Nanobody variants against a Collinsella RelE/ParE family toxin

The target is a type II toxin-antitoxin system RelE/ParE family toxin from Collinsella: MTYKLVITREAEREYEQIVAYLAKTLGSRQAASHFISSFAEKIELVRQNPKSYPPSHLPELAAQGYGSMAVMRYVALFKIKDGHVFITHIFHQSQDYARLV

The starting binder is a nanobody (VHH) of 124 residues: QLQLVESGGGLVQAGGSLRLSCTASGRIISMGWFRQGPGKEREFVASIYWFVDITYYADSVKGRFTISRDNAKNTLYLQMNSLKSEDTAVYYCAKSRLFLPGPVWILDDGLVVWGKGTRVTVSS

Backbone model:
């Protein structure tokens, strides 16, 4: 049985901002479409087998129970709890995101 | 809240056209159309990402159906042209907090709000 998905308000806003940046600021609908498709594929993989995903490679995030998945130049953080995958944050890979959570 | 209101369904002869509308309340990230024919599972028809014109279509409707939106009215449209008897179905509007891409669908009730549907019947 696949896990249920929850997205936080913050992750929802971050997703929206990323798509708008790729499509409008950079002017690349192709990059935006790729991000959308890749994000959905990665989420589905996590939902099907969440325990096989490694903890975040950043010790501070791993200690807090965060997993991570890379989508293009972005990293989505998630937690697994009670049959749910919680997408909590989406950051650019260059951000100091361990300090932002 | 769960407020998606579809309209525009009806009876039309093969080769004809219909335009479906769906008015949504609240914040919109993506919307789409699904349909369920007699004795069939609900299937994807088309989707649109609200902030940019990124759209997906099922192969069975490409070139005949056009999805669009009016941001000022929070209204999603589906223009259906060259209708065939196989298009007979109840059409459902859907809103998602996460974009629903064409090739990979995540139809989890926690992510998607469904309308009650509008019936389209295509007669020969």
């Amino acid at each position: 049985m696949t896990y249920k998905l929850v997205i936080t308000r913050e992750a929802e806003r971050e997703y929206e901002q990323i798509v708008a940046y790729l499509a409008k600021t950079l002017g690349s609908r192709q990059a935006a479409s790729h991000f959308i498709s890749s994000f959905a594929e990665k989420i589905e993989l996590v939902r099907q087998n969440p325990k096989s995903y490694p903890p975040s490679h950043l010790p501070e995030l791993a200690a807090q129970g965060y997993g991570s998945m890379a989508v293009m130049r972005y990293v989505a953080l998630f937690k697994i709890k009670d049959g749910h995958v919680f997408i909590t944050h989406i950051f650019h890979q260059s951000q100091d995101y361990a300090r932002l959570v | 809240q769960l407020q998606l209101v579809e309209s525009g369904g009806g009876l039309v002869q093969a080769g004809g056209s219909l335009r479906l509308s769906c008015t949504a309340s609240g914040r919109i990230i993506s919307m789409g159309w699904f349909r369920q024919g007699p004795g069939k599972e609900r299937e994807f028809v088309a989707s649109i990402y609200w902030f940019v014109d990124i759209t997906y279509y099922a192969d069975s409707v490409k070139g005949r159906f056009t999805i669009s939106r009016d941001n000022a009215k929070n209204t999603l449209y589906l223009q259906m042209n060259s209708l065939k008897s196989e298009d007979t179905a109840v059409y459902y509007c859907a809103k998602s907090r996460l974009f629903l891409p064409g090739p990979v669908w995540i139809l989890d009730d926690g992510l998607v709000v469904w309308g009650k549907g509008t019936r389209v019947t295509v007669s020969s």

The site is mostly helical, taking in target residues from E12 to K24 and from R29 to R47, along with a strand that carries L5 and I7. Target Y15, I36 and F39 offer hydrophobic surface, E12, E16 and R47 offer charge, and the strand offers backbone groups for hydrogen bonding. All structures and binding outcomes here are computed predictions, and none has been measured in an experiment. Residues are numbered sequentially along each chain, without an antibody numbering scheme. Each candidate is compared with its parent, the best design up to that point.

The first candidate carries D108->N. Binder D108 forms a hydrogen bond to the backbone of target L5 and a salt bridge with target R47. The mutation is computed to be neutral, and the starting design remains the parent. N108 rests against L5 without either polar interaction, while binder Y56 gains contact with target I36 and binder V104 leaves target A40. The aspartate's bonds may add little, or the shifts elsewhere may offset their loss.

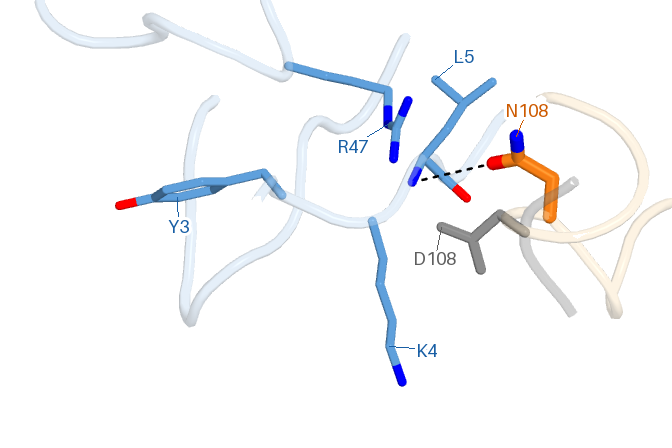
Binder D108->N, with the old side chain in gray, the new one in orange and target Y3, K4, L5 and R47 in blue. Only one of the repeated predictions is pictured each time, with dashes for its possible hydrogen bonds; the discussion ignores those that don't recur across predictions.

R97->M replaces a binder arginine that lies against target I7 and E12, bonding to the backbone of the first and pairing with the charge of the second. This too is computed to be neutral and is not kept. M97 retains only the packing on E12. Binder Y56 gains a hydrogen bond to target S33, binder V52 replaces Y49 against target V19, and binder F99 leaves target I36. A long, flexible side chain seems adequate here even without a charge.

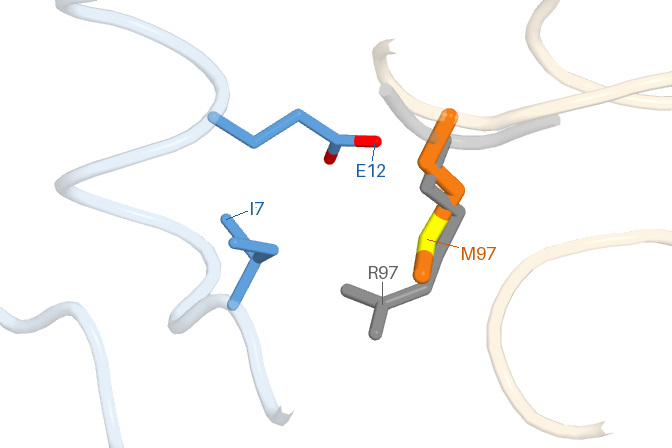
Binder R97->M beside target I7 and E12.

R97->Y puts an aromatic ring in place of the same arginine and its contacts with target I7 and E12. The result is computed to be unfavorable, so R97 stays. The tyrosine cannot be placed reliably, which leaves its contacts unknown. Since methionine is tolerated, the ring's bulk and rigidity are likelier causes than the missing charge.

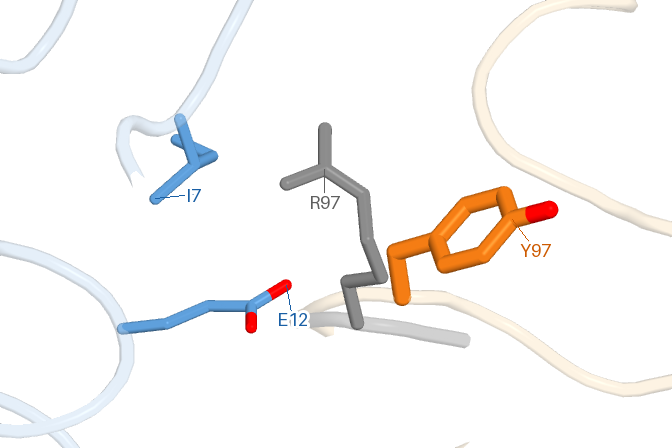
Binder R97->Y beside target I7 and E12.

Binder F51 lies against target E16 and makes a backbone hydrogen bond to target K24. The mutation F51->S is computed to be favorable, and this candidate becomes the parent. S51 only grazes K24, but binder I54 now meets target S33, and binder Y56 hydrogen bonds to both the backbone and the side chain of S33. Removing a large ring from beside an acidic residue may let the neighboring binder residues settle against the helix.

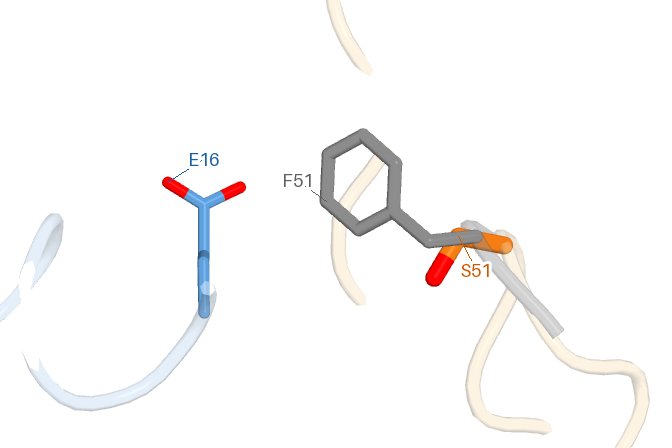
Binder F51->S with target E16.

D53->P alters a binder residue that reaches target R29 through a backbone hydrogen bond. Its computed effect is neutral, and the parent stands. P53 preserves that bond, although binder V52 loses its own backbone bond to R29 and binder Y56 no longer packs against target S33. An interaction made through the main chain plausibly depends little on the side chain.

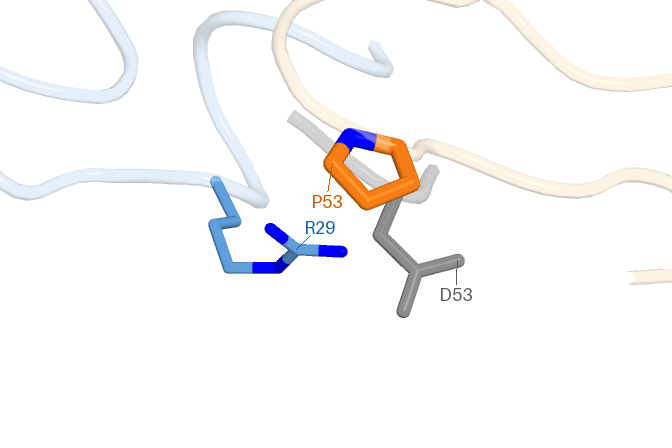
Binder D53->P with target R29.

The next candidate combines D53->G and L107->D. In the parent, binder D53 has its backbone bond to target R29, and binder L107 only brushes target R47. Together the mutations are computed to be favorable, and both are carried forward. G53 keeps the bond, while D107 has no stable partner on the target. Binder L100 replaces P101 against target A40, and binder Y56 loses packing and a hydrogen bond at target S33. These contacts do not explain the gain, and this comparison alone cannot assign it to either mutation.

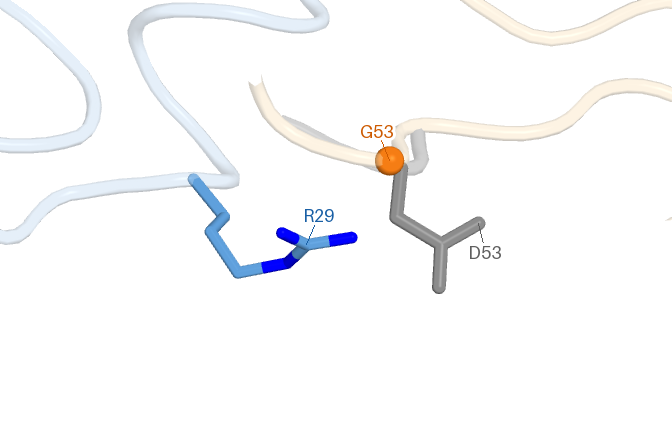
Binder D53->G with target R29.

I106->T puts a smaller, polar residue where binder I106 sits against target L5 and R47. It is computed to be unfavorable and is dropped. T106 loses L5 and makes only glancing contact with R47, though binder P101 returns to target A40. The isoleucine probably supplies hydrophobic bulk between the strand and the helix that threonine cannot match.

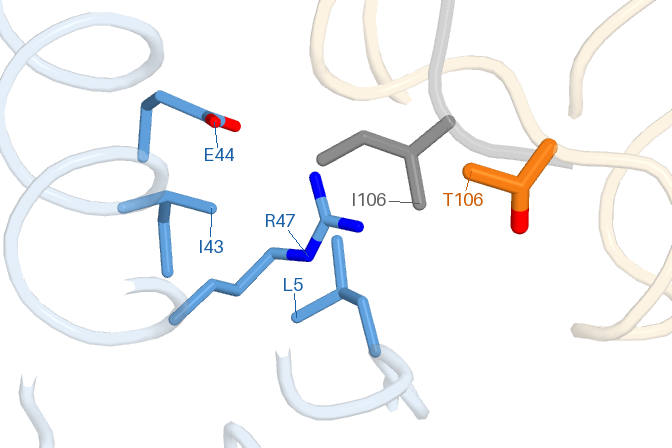
Binder I106->T among target L5, I43, E44 and R47.

G53->D and I106->V come together, changing the binder glycine bonded to target R29 and the isoleucine that touches target L5 and R47. The pair is computed to be unfavorable, and neither is kept. Both new residues hold the same partners, while binder Y56 gains a hydrogen bond to target S33 and binder P101 meets target A40. Valine may fill the space less well, but the contacts show no clear cause and the aspartate could also contribute.

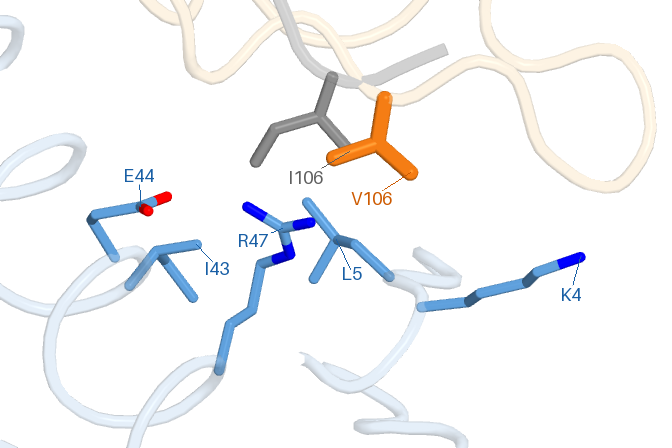
Binder I106->V among target K4, L5, I43, E44 and R47.

G53->R adds a long, positive side chain to the binder position that has the backbone bond to target R29. The change is computed to be neutral, leaving glycine in the parent. R53 makes the same bond and nothing else shifts. Even a charge matching that of R29 is tolerated, which suggests that the side chain stays clear of it.

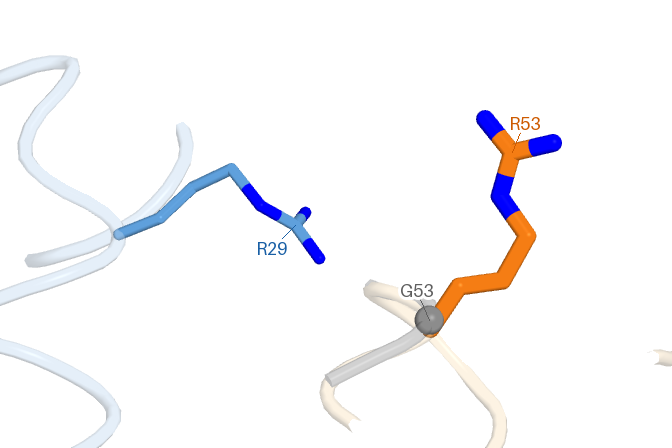
Binder G53->R with target R29.

In the current parent, binder D108 touches target K4 and L5, bonds to the L5 backbone and pairs with target R47. Lengthening it by one carbon, D108->E, is computed to be unfavorable, and aspartate is retained. E108 keeps the hydrogen bond, the salt bridge and the K4 contact but stops packing against L5. Given that asparagine is tolerated in the starting design, length appears to matter more than charge.

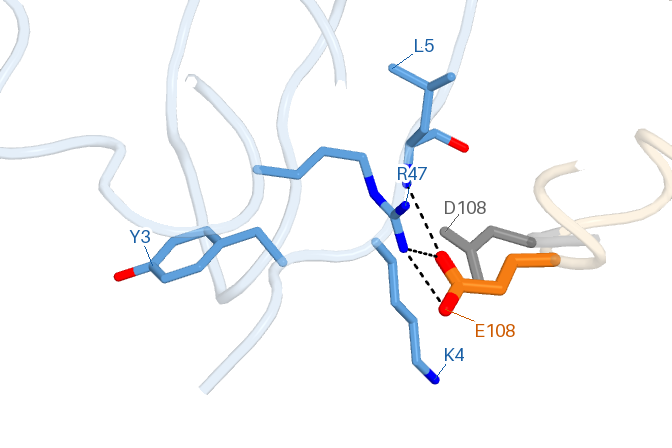
Binder D108->E near target Y3, K4, L5 and R47.

Y56->N shortens a binder tyrosine that, in this parent, has only faint contact with target S33, I36 and S37. The mutation is computed to be unfavorable and is set aside. N56 makes no lasting contact with the target. The ring may provide useful cover over this helix even when loosely seated, at a distance asparagine cannot span.

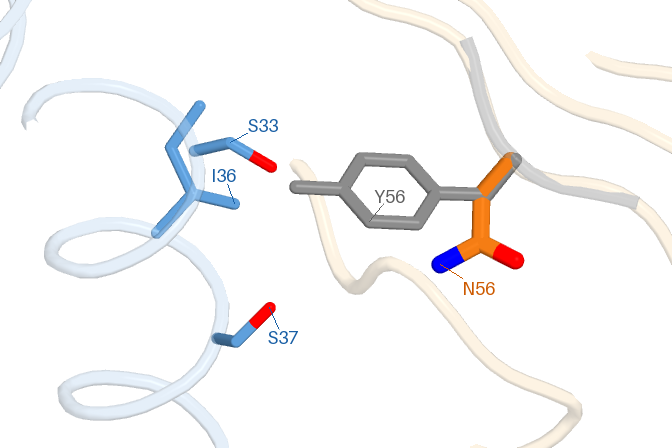
Binder Y56->N near target S33, I36 and S37.

Binder L111 rests on target L5, and L111->I exchanges it for its isomer. The computed outcome is unfavorable, so leucine remains. I111 still rests on L5, and the contacts do not account for the difference. One possibility is that branching next to the backbone fits this spot less comfortably.

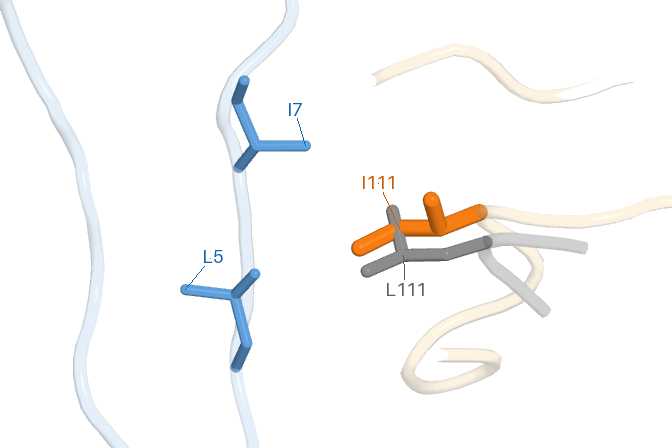
Binder L111->I beside target L5 and I7.

G53->D now appears alone, at the binder glycine whose backbone bond goes to target R29. It is computed to be neutral, and the parent keeps G53. The bond to R29 persists, as it does with every residue tried here. This result helps to interpret both double mutants: I106->V is the likely source of the loss in one, and L107->D the likely source of the gain in the other. An acid at binder position 107 may suit the neighborhood of target R47, although no steady salt bridge appears.

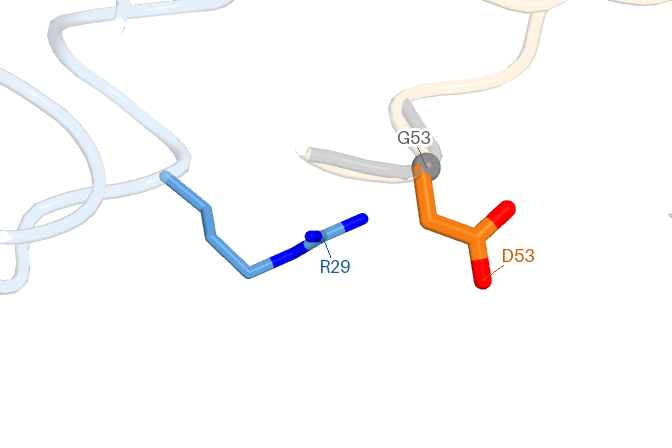
Binder G53->D with target R29.

F99->G removes a binder side chain that packs against target I36, at a position that also makes a backbone hydrogen bond to target Y15. This is computed to be strongly favorable, and the candidate becomes the parent. G99 keeps the bond to Y15. Binder Y56 gains packing and a hydrogen bond at target S33, and binder P101 takes over from L100 at target A40. The ring may have kept the surrounding residues from seating well, or glycine may permit a backbone shape that is costly for phenylalanine.

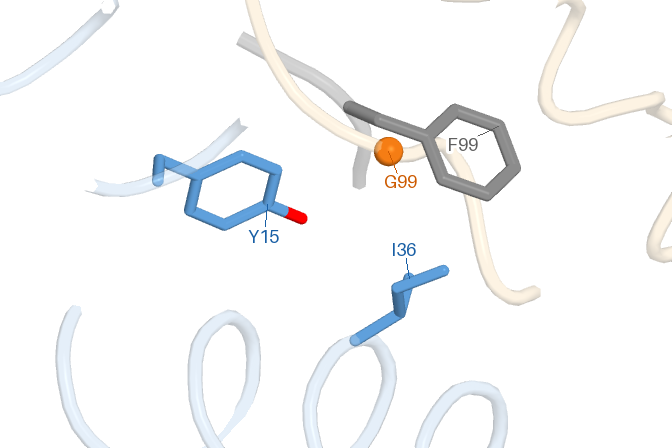
Binder F99->G with target Y15 and I36.

D108->T returns to the binder aspartate, which here touches target K4, bonds to the backbone of target L5 and pairs with target R47. The substitution is computed to be neutral and is not adopted. T108 keeps only the backbone bond. Elsewhere, binder R97 comes close to the like charge of target R9, and binder L98 loses target F39. As with asparagine, a short polar residue seems able to do without the salt bridge.

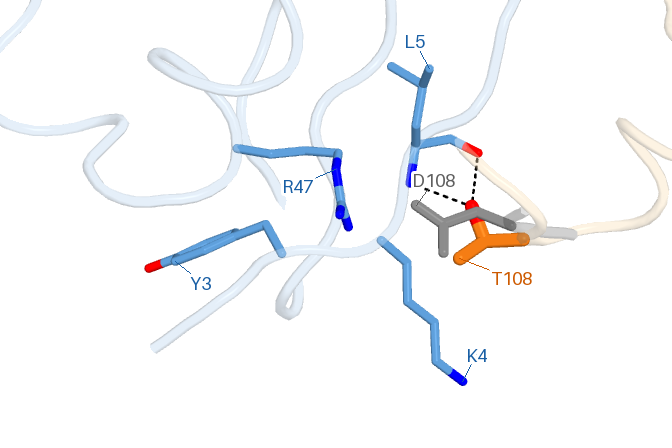
Binder D108->T near target Y3, K4, L5 and R47.

Binder L98 occupies a hydrophobic patch formed by target I7, Y15 and F39. Enlarging it with L98->W is computed to be unfavorable, and the parent is unchanged. W98 touches the same residues and also reaches target I43, so lost contact is not the explanation. The indole may be too large to fit without crowding its neighbors.

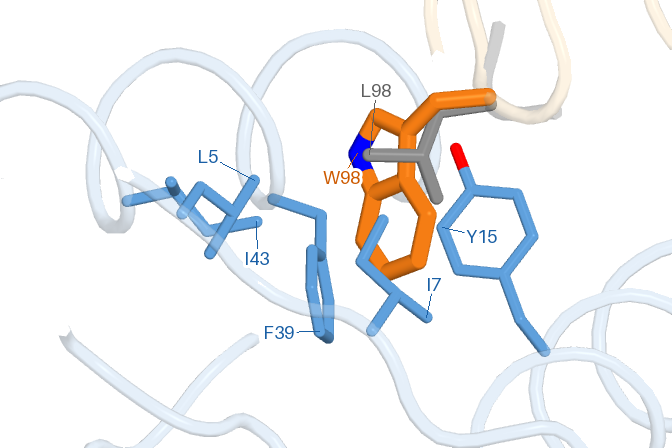
Binder L98->W among target L5, I7, Y15, F39 and I43.

P101->T replaces a binder proline lying along target I36, S37 and A40. The effect is computed to be neutral, and proline stays. T101 holds on to I36 and S37 but loses A40, suggesting that neither that contact nor the proline ring is essential.

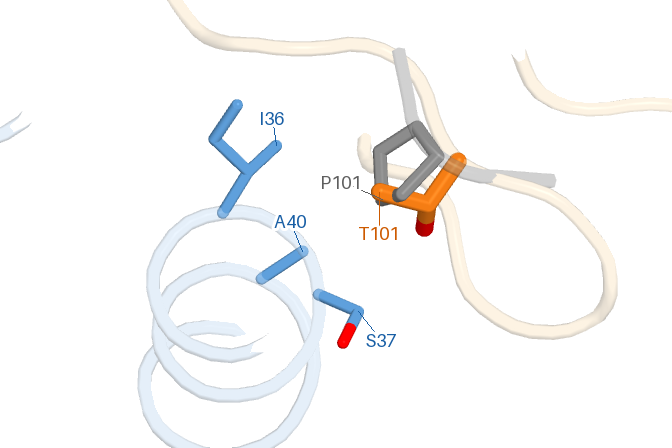
Binder P101->T near target I36, S37 and A40.

The best design of the series carries F51->S, D53->G, F99->G and L107->D. It is computed to be far more favorable than the start, and its interface is predicted with confidence. Its sequence is: QLQLVESGGGLVQAGGSLRLSCTASGRIISMGWFRQGPGKEREFVASIYWSVGITYYADSVKGRFTISRDNAKNTLYLQMNSLKSEDTAVYYCAKSRLGLPGPVWIDDDGLVVWGKGTRVTVSS

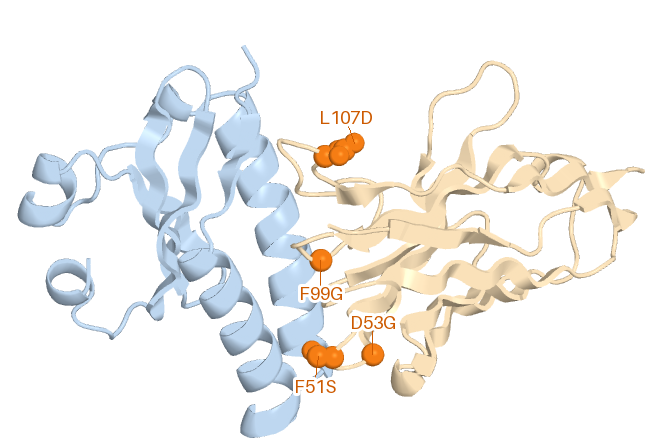
The whole final complex, with the target in pale blue, the binder in pale orange and the side chains that differ from the start as orange spheres.

Against this target, the predictions favor closely fitted aliphatic side chains near the strand: binder L98 on target I7, Y15 and F39, binder I106 near target L5 and R47, and binder L111 on L5. Polar contacts accompany them, with binder R97 and D108 bonding to the strand's backbone and pairing with target E12 and R47, respectively. Shape seems to count for more than charge at both, since position 97 accepts a long, flexible residue and position 108 a short, polar one.

On the helices, the predictions favor keeping binder Y56 over target S33 and I36, with serine at binder position 51 and especially glycine at 99, where a backbone bond to target Y15 needs no side chain. Aspartate appears preferable to leucine at binder position 107, on indirect evidence. Position 53 accepts every residue tried, and 101 accepts threonine. The modelled interface also includes binder R27 and I29 on target E12 and E16, binder Y49 on target Y15, V19 and I36, binder V52 and I54 along target A23 to S33, and binder V104 on target A40 and E44, although no candidate tests these positions.

The predictions argue against phenylalanine at binder positions 51 and 99, tyrosine at 97, tryptophan at 98 and glutamate at 108, all of which may bring more bulk than the site accommodates. They also disfavor shortening Y56 or I106 and moving the branch of L111. Overall, they favor side chains of well-matched size and shape over those that simply touch more of the target.